# Mutating a nanobody against a Vibrio beta-barrel domain protein

The starting design is a 123-residue nanobody that meets its target mainly through the CDR2 and CDR3 loops. The target is a cyanophage outer membrane protein-like beta-barrel domain-containing protein from Vibrio, possibly just one domain of it.

Target sequence: MIKTISLASVLLFSSVAMAGLSGPYATVSSNSTMTGGSYASKDAALQVGRNMIMDVNGMSSIELSRNVRWDTNDQVDITSFELLNSQVALQEIVTSEGAIAYQPVISVSYEYRARDRD

Starting nanobody: DVQLVESGGGLVQPGGSLRLSCAASGRTFSTFSMGWFRQAPGKEREFIGAISWSGITPYYALSEYGRFTISRDNSKNTLYLQMNSLRPEDTAVYYCAASYVLDMKREENVDYWGQGTLVTVSS

Co-folded model of the target and the binder:
């Protein structure tokens, strides 16, 4: 007479979905930039940029957390920082004397975990 | 505590050379980016250049400063600034700086400062 599976299925599905999604921290992704010096030569600027990327790629989570700018009211786990991508581009600038110079700009994509404040 | 002590300042004639040293003590020297700043009389302090904890490549505020070379010796916990072809406009107090942050161009990123050493370039 009765095969009332939909209510039981919905409750089990809802419980499993809720249980599988809970955690104390959520992942946040963000970006930051760093700059090197200024150079008249593109090659010099690129060499500095490549060397700075080597330094960034070697950072621990704590070192990375110090080198990127994150601003939040949440509790942040500074041991959870991970580098997602890094790259260098040159920014062309004109000095006050009218000369052209090149500045390496290192773009860093990263993630970390944070949770709501009480 | 980290202490930075500059030395090697003094009076030098135009066209001369001078090597500044910065001895670091306290924490492990190899955890810092190290840099040099200077402040001429009546002017704001300006960034000269820095070198990362890896020591791979120094970088400078402006590449026409090819007269200046930054290096570090992690075995001696010492940062250096070699200055060649000095001019009167290089007269300033020179400051050693240390940071946990790679990009030291802004003073807000500096964690530790030395007391400074005076360089005077005059006839």
């Amino acid at each position: 007479m009765i095969k009332t599976i939909s209510l039981a299925s919905v409750l089990l599905f809802s419980s499993v979905a809720m249980a599988g999604l809970s955690g104390p921290y959520a992942t946040v992704s963000s970006n930051s930039t760093m700059t090197g010096g200024s150079y008249a030569s593109k090659d010099a600027a690129l060499q500095v940029g490549r060397n700075m990327i080597m330094d960034v790629n070697g950072m621990s989570s704590i070192e990375l957390s110090r080198n990127v700018r994150w601003d939040t009211n949440d509790q942040v786990d500074i041991t959870s920082f991970e580098l997602l991508n890094s790259q260098v581009a040159l920014q062309e600038i004109v000095t006050s004397e009218g000369a052209i110079a090149y500045q390496p700009v290192i773009s860093v994509s990263y993630e970390y975990r944070a949770r709501d404040r009480d | 505590d980290v202490q930075l002590v500059e030395s090697g300042g003094g009076l030098v004639q135009p066209g001369g050379s001078l090597r500044l040293s910065c001895a670091a003590s306290g924490r492990t020297f190899s955890t810092f980016s190290m840099g040099w700043f200077r402040q001429a009389p009546g002017k704001e302090r300006e960034f000269i250049g820095a070198i990362s904890w890896s020591g791979i490549t120094p970088y400078y505020a402006l590449s026409e400063y090819g007269r200046f070379t930054i290096s570090r010796d992690n075995s001696k916990n010492t940062l250096y600034l070699q200055m060649n072809s000095l001019r009167p406009e290089d007269t300033a107090v020179y400051y050693c700086a240390a940071s946990y942050v790679l990009d030291m161009k802004r003073e807000e990123n500096v964690d530790y400062w030395g007391q400074g050493t005076l360089v005077t370039v005059s006839s």

All structures and outcomes here are model predictions, not experimental results. Residues are numbered sequentially along each chain, without an antibody numbering scheme.

CDR2 lies against a target helix, where the binder's Ser52 and Ser54 hydrogen bond to target Asp55. The framework just after this loop pairs its backbone with that of target Ser38. CDR3 spans from target Met34 and Thr35, on a strand, to Arg66 and Asn67.

Each candidate is made from the best design so far and compared with it. Only improvements are carried forward.

## S54T and I56L

Two CDR2 residues change together: Ser54, which hydrogen bonds to target Asp55, and Ile56, which rests against target Asn51. Predicted binding is reduced. Thr54 keeps the bond, and Leu56 touches target Met54 as well as Asn51. These contacts don't explain the decline, and neither mutation can be singled out.

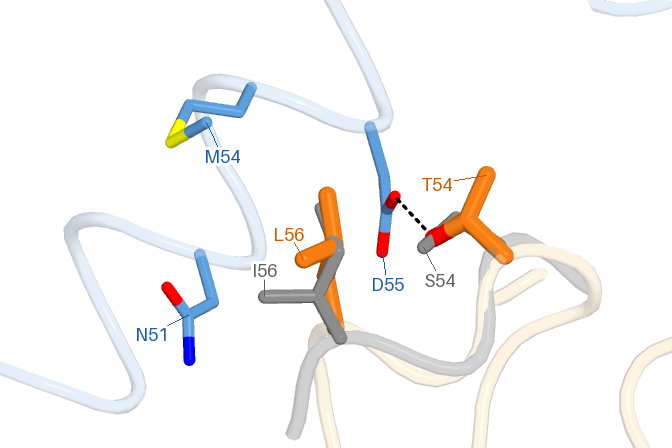
S54T and I56L, with old side chains in gray, new ones in orange, and target Asn51, Met54 and Asp55 in blue. The close-ups each come from a single predicted structure, whose polar contacts are dashed; the text goes by what most predictions agree on, which may be fewer bonds.

## D103F

In CDR3, Asp103 hydrogen bonds to the backbone of target Thr35. Phenylalanine here is predicted to be deleterious. The ring contacts target Met34, Gly36 and Met52, but the hydrogen bond disappears and binder Leu102 loses touch with Met52. Nonpolar contact seems a poor substitute for a polar partner to this strand.

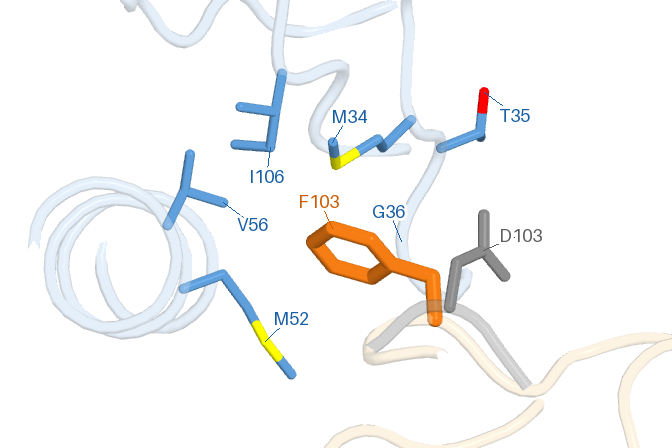
D103F beside target Met34, Thr35, Gly36 and Met52.

## V101R and D103E

Binder Val101, lying against target Arg66 and Asn67, becomes arginine, while Asp103, bonded to the target's Thr35 backbone, becomes glutamate. The candidate is predicted to bind more tightly, and both mutations are kept.

Arg101 hydrogen bonds to the backbone of target Arg66, though it sits near the like charge of target Arg69. Glu103 retains the backbone bond, adds one to the Thr35 side chain and touches target Met34. The backbone of binder Tyr100 also bonds to target Asn67. The longer side chains may reach polar partners more easily, but the credit belongs to the pair.

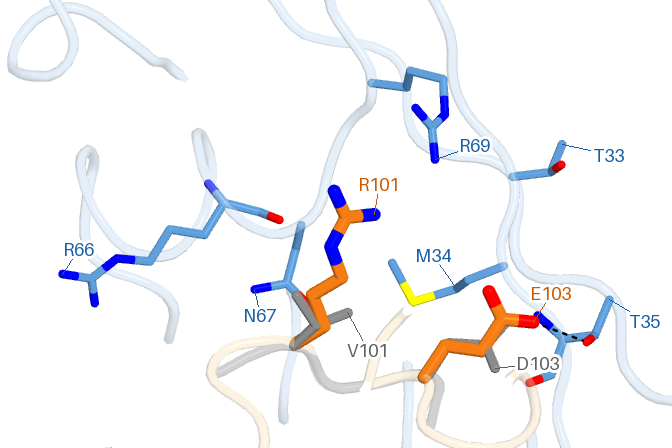
V101R and D103E with target Met34, Thr35, Arg66, Asn67 and Arg69.

## K105T

Lys105 in CDR3 now only grazes target Thr35, Gly36 and Gln103. With threonine in its place, predicted binding is improved, so the mutation stays. Thr105 makes similarly faint contact, with target Thr35 and Gly37. Removing a long, flexible, charged side chain may help, although the contacts offer no clear reason.

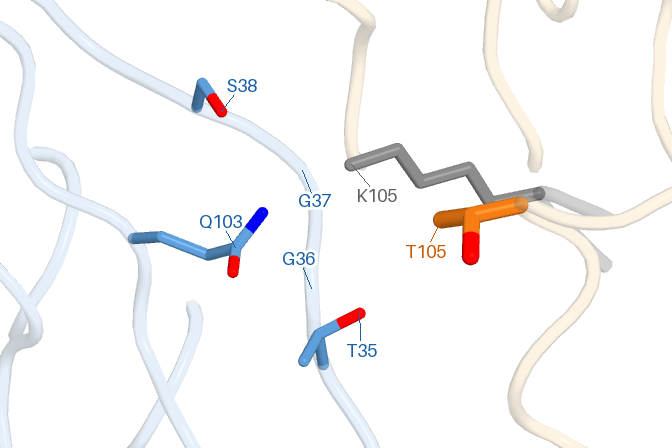
K105T near target Thr35, Gly36, Gly37 and Gln103.

## L102F

Binder Leu102 nestles among target Met34, Met52, Asp55 and Met59, with its backbone bonded to Asn67. The phenylalanine candidate is far inferior by the score. Phe102 keeps these contacts except Met34, while binder Tyr100 loses its bond to target Asn67 and binder Ile56 leaves target Met54. The rigid ring is probably too bulky for this methionine-lined site.

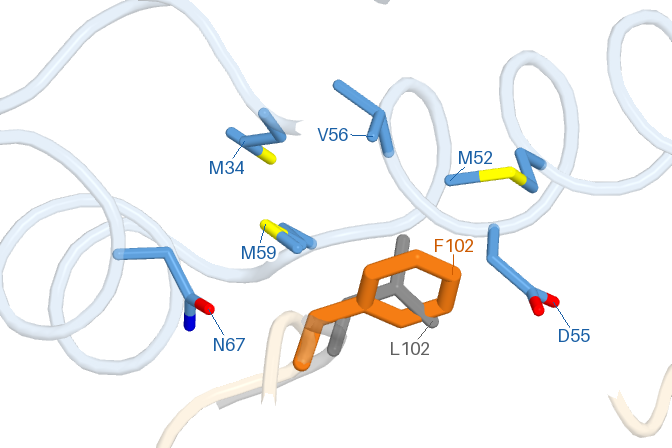
L102F among target Met34, Met52, Asp55 and Met59.

## P58T

Pro58 in CDR2, which just brushes target Val48, becomes threonine. This is predicted to be beneficial and joins the best design so far. Thr58 has only marginal contact with target Tyr39 and Val48, but its neighbor Thr57 gains a hydrogen bond to the backbone of target Met52. Releasing proline's constraint may let the loop settle against the helix.

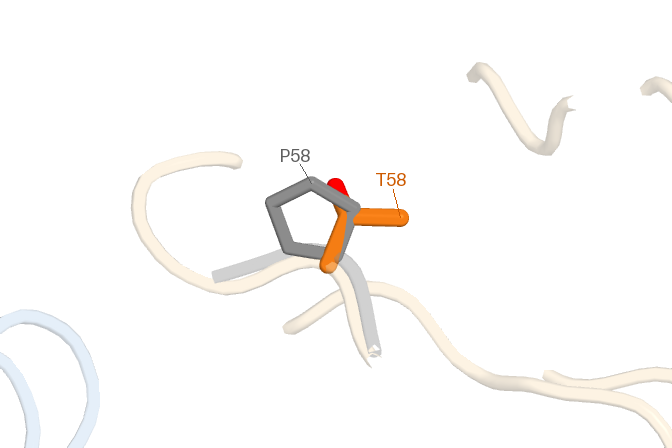
P58T, with no target residue close enough to be drawn.

## T57K

Binder Thr57 now sits against target Asn51 and Met52, hydrogen bonding to their backbones and to Asp55. Changing it to lysine sharply reduces predicted binding. The model cannot place this candidate reliably, so its contacts are unknown. A long side chain probably cannot fit where threonine's hydroxyl approaches the helix so closely.

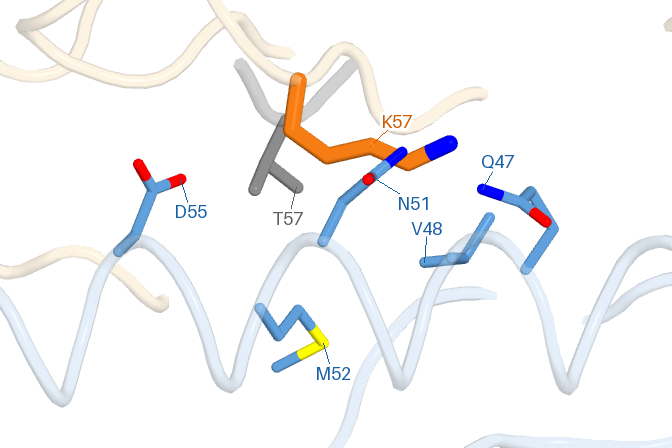
T57K with target Val48, Asn51, Met52 and Asp55.

## R101K

Lysine replaces binder Arg101, which hydrogen bonds to the backbone of target Arg66. Predicted binding is essentially unchanged, and arginine stays. Lys101 makes the same bond, suggesting that either long hydrogen bond donor can serve.

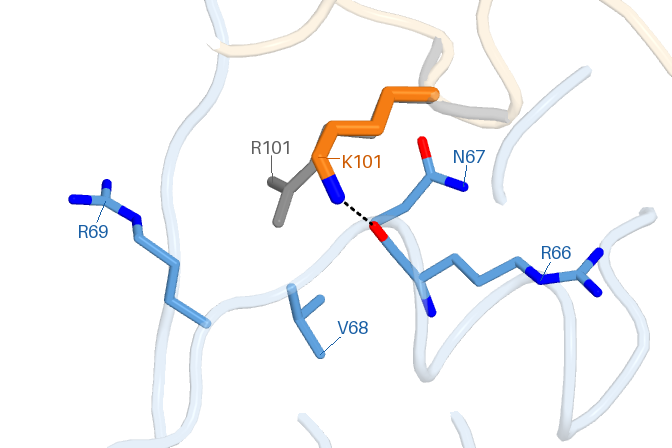
R101K beside target Arg66, Asn67, Val68 and Arg69.

## E103M

Binder Glu103 touches target Met34 and hydrogen bonds to Thr35. With methionine here, the nanobody is predicted to bind more weakly. Met103 contacts target Met34 and Met52 but makes no bond to Thr35, and binder Thr57 and Leu102 each lose some packing. Since the two side chains are similar in length, the carboxylate is probably what matters.

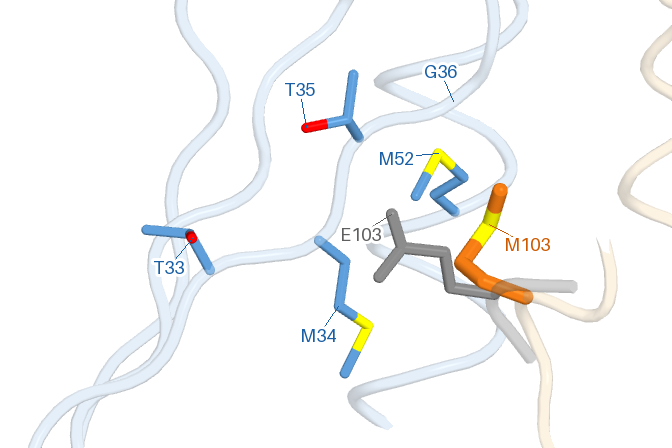
E103M with target Met34, Thr35 and Met52.

## T57Y

Tyrosine takes the place of binder Thr57, the hydrogen bonding partner of target Asn51, Met52 and Asp55. The mutation is predicted to be strongly deleterious. Tyr57 lies against those residues and still bonds to Asp55, but no longer to the helix backbone. Binder Ser52, Ser54 and Ile56 also lose their hydrogen bonds to the helix, as though the ring pries CDR2 away.

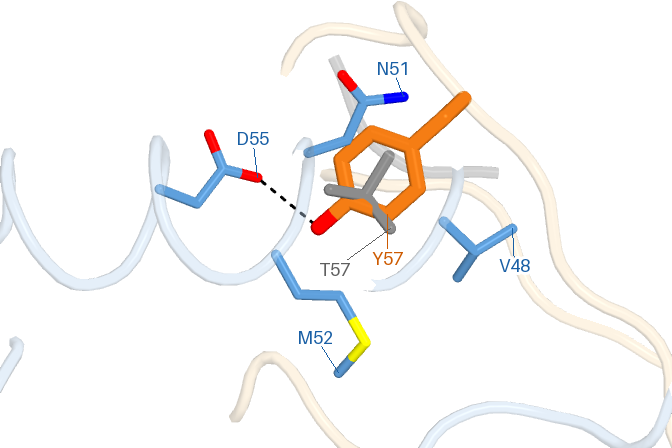
T57Y against target Val48, Asn51, Met52 and Asp55.

## Y59W

Tyr59 in CDR2 rests on target Gly36. Enlarging it to tryptophan gives a candidate that is inferior by the score. Trp59 keeps that contact and reaches target Met52, while binder Glu103 gains packing against target Thr35. The larger ring may crowd the site, but the contacts alone don't account for the result.

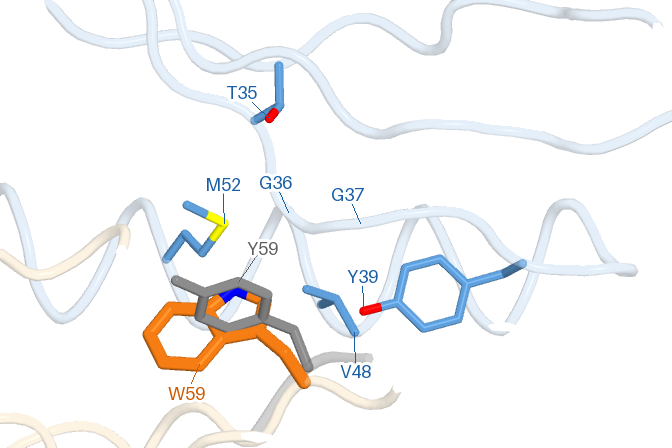
Y59W near target Thr35, Gly36 and Met52.

## L102Y

This candidate puts tyrosine at binder Leu102, amid target Met34, Met52, Asp55 and Met59. Predicted binding is greatly reduced. Tyr102 adds a hydrogen bond to Asp55 but leaves Met34, and binder Tyr100 again loses its bond to target Asn67. As with phenylalanine, aromatic bulk seems to disturb how CDR3 sits.

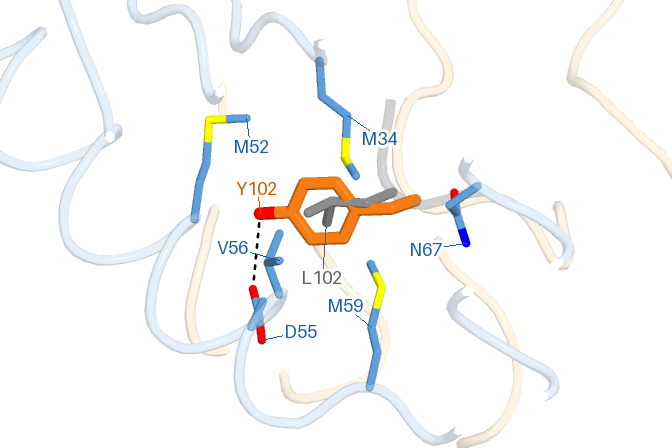
L102Y among target Met34, Met52, Asp55, Met59 and Asn67.

## E103F

Binder Glu103, which contacts target Met34 and bonds to Thr35, becomes phenylalanine. The result is predicted to bind more weakly. Phe103 spreads across target Met34, Thr35, Gly36 and Met52 without hydrogen bonding, and binder Tyr60 loses its bond to target Tyr39. Together with D103F and E103M, this suggests that the position needs a hydrogen bond acceptor.

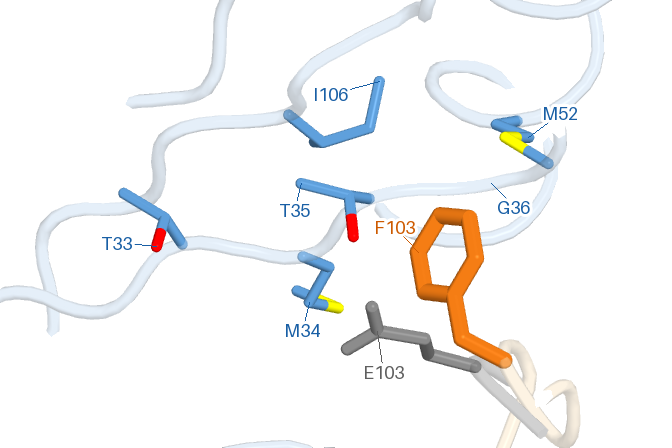
E103F beside target Met34, Thr35, Gly36 and Met52.

## I56V and L102I

Binder Ile56, touching target Asn51 and Met54, shrinks to valine, and Leu102, among the target's methionines, becomes isoleucine. The pair is predicted to be neutral and is not kept. Val56 adds contact with target Asp55. Ile102 holds on to target Asp55, Met59 and Asn67 but loses Met34 and Met52. Unless the mutations offset each other, a compact aliphatic shape at 102 seems to matter more than touching every methionine.

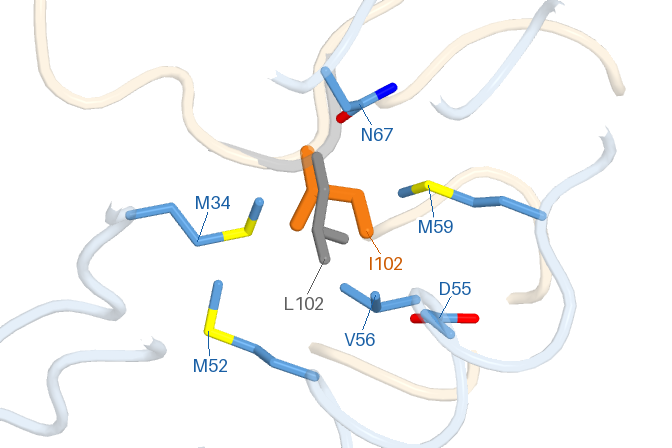
L102I with target Met34, Met52, Asp55 and Met59.

## I56F and Y59T

In CDR2, phenylalanine replaces Ile56, next to target Asn51 and Met54, and threonine replaces Tyr59, on target Gly36. The candidate is about level by the score, so neither is adopted. Phe56 keeps its backbone bond to Asn51 and lies against target Met54 and Asp55, while Thr59 still meets Gly36. Both positions may have some latitude, though opposing effects could be cancelling.

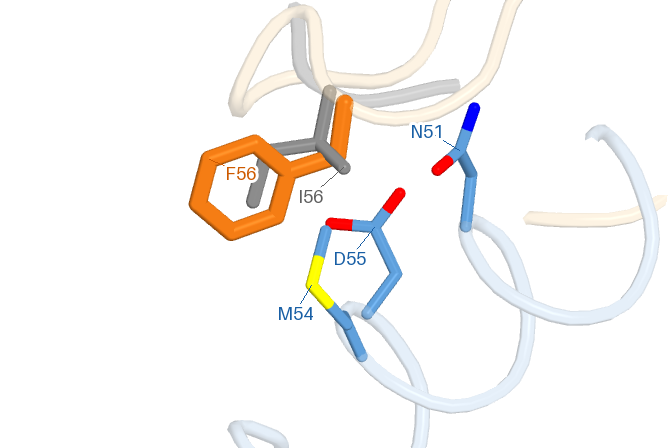
I56F beside target Asn51, Met54 and Asp55.

## S54T

Binder Ser54, bonded to target Asp55, now changes to threonine alone. Predicted binding is effectively unchanged, and serine remains. Thr54 preserves the bond and adds packing against Asp55, so the shared hydroxyl appears sufficient. This hints that I56L, or the combination, caused the earlier decline, although the surrounding design has since changed.

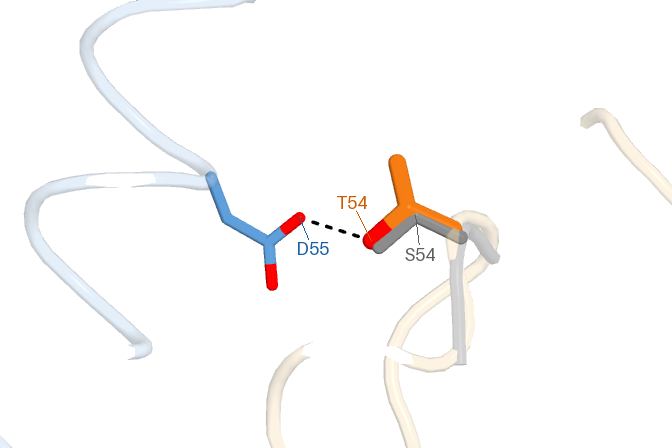
S54T next to target Asp55.

## T57R

Arginine replaces binder Thr57, which is tucked against target Asn51 and Met52 and bonded to Asp55. This candidate is predicted to bind much more weakly, and no trustworthy complex emerges. A positive charge near Asp55 might look attractive, but lysine, tyrosine and arginine all point to a lack of room.

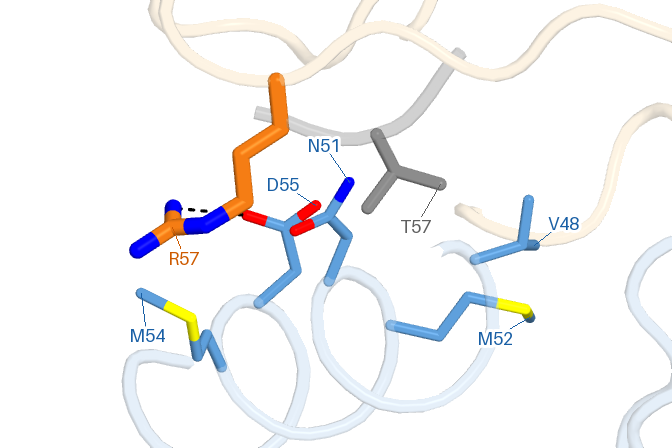
T57R with target Asn51, Met52, Met54 and Asp55.

## L102E

Binder Leu102, in contact with target Met34, Met52, Asp55 and Met59, becomes glutamate. The mutation is predicted to be severely deleterious, and the nanobody's placement becomes uncertain. Burying a carboxylate among methionines, next to the negative Asp55, is likely to be costly.

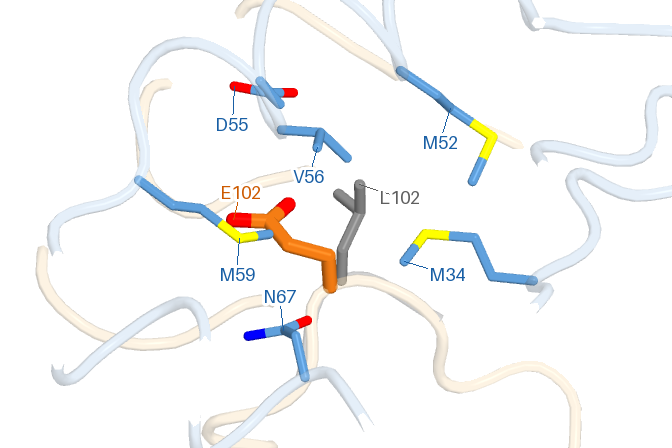
L102E laid onto the earlier design's pose, with target Met34, Met52, Asp55 and Met59.

## The final design: P58T, V101R, D103E and K105T

The best design overall is the one reached with P58T. It carries these four mutations and is far superior to the start by the score, with a confidently predicted interface.

Final nanobody: DVQLVESGGGLVQPGGSLRLSCAASGRTFSTFSMGWFRQAPGKEREFIGAISWSGITTYYALSEYGRFTISRDNSKNTLYLQMNSLRPEDTAVYYCAASYRLEMTREENVDYWGQGTLVTVSS

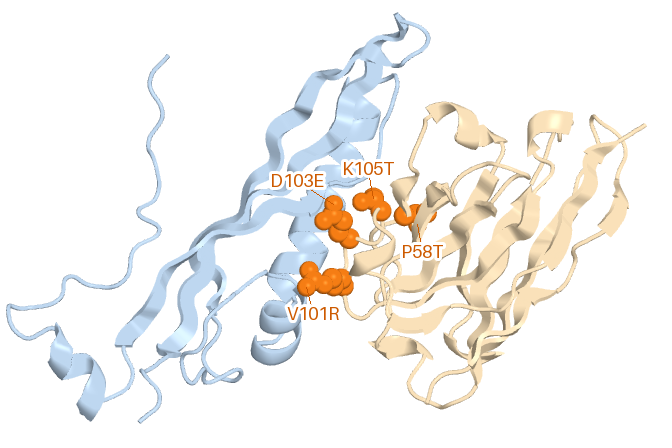
The final complex, with the target in pale blue, the binder in pale orange and the mutated side chains as orange spheres.

## What this target wants from a binder

The predictions favor an interface built around binder positions 57, 102 and 103. At 57, a small threonine hydrogen bonds to the target helix, alongside hydroxyls at 52 and 54 that engage target Asp55. At 102, the methionine-rich site suits leucine, or perhaps isoleucine. At 103, a carboxylate bonds to target Thr35, and glutamate comes out ahead when introduced with Arg101.

Around this core, arginine and lysine serve about equally at 101, as do serine and threonine at 54. Threonine is favored over proline at 58 and over lysine at 105, despite little direct contact.

The predictions argue against long or bulky residues at 57, aromatic or acidic ones at 102, nonpolar ones at 103 and tryptophan at 59. Extra contact is not expected to help when it costs close fit or hydrogen bonds to the target's backbone.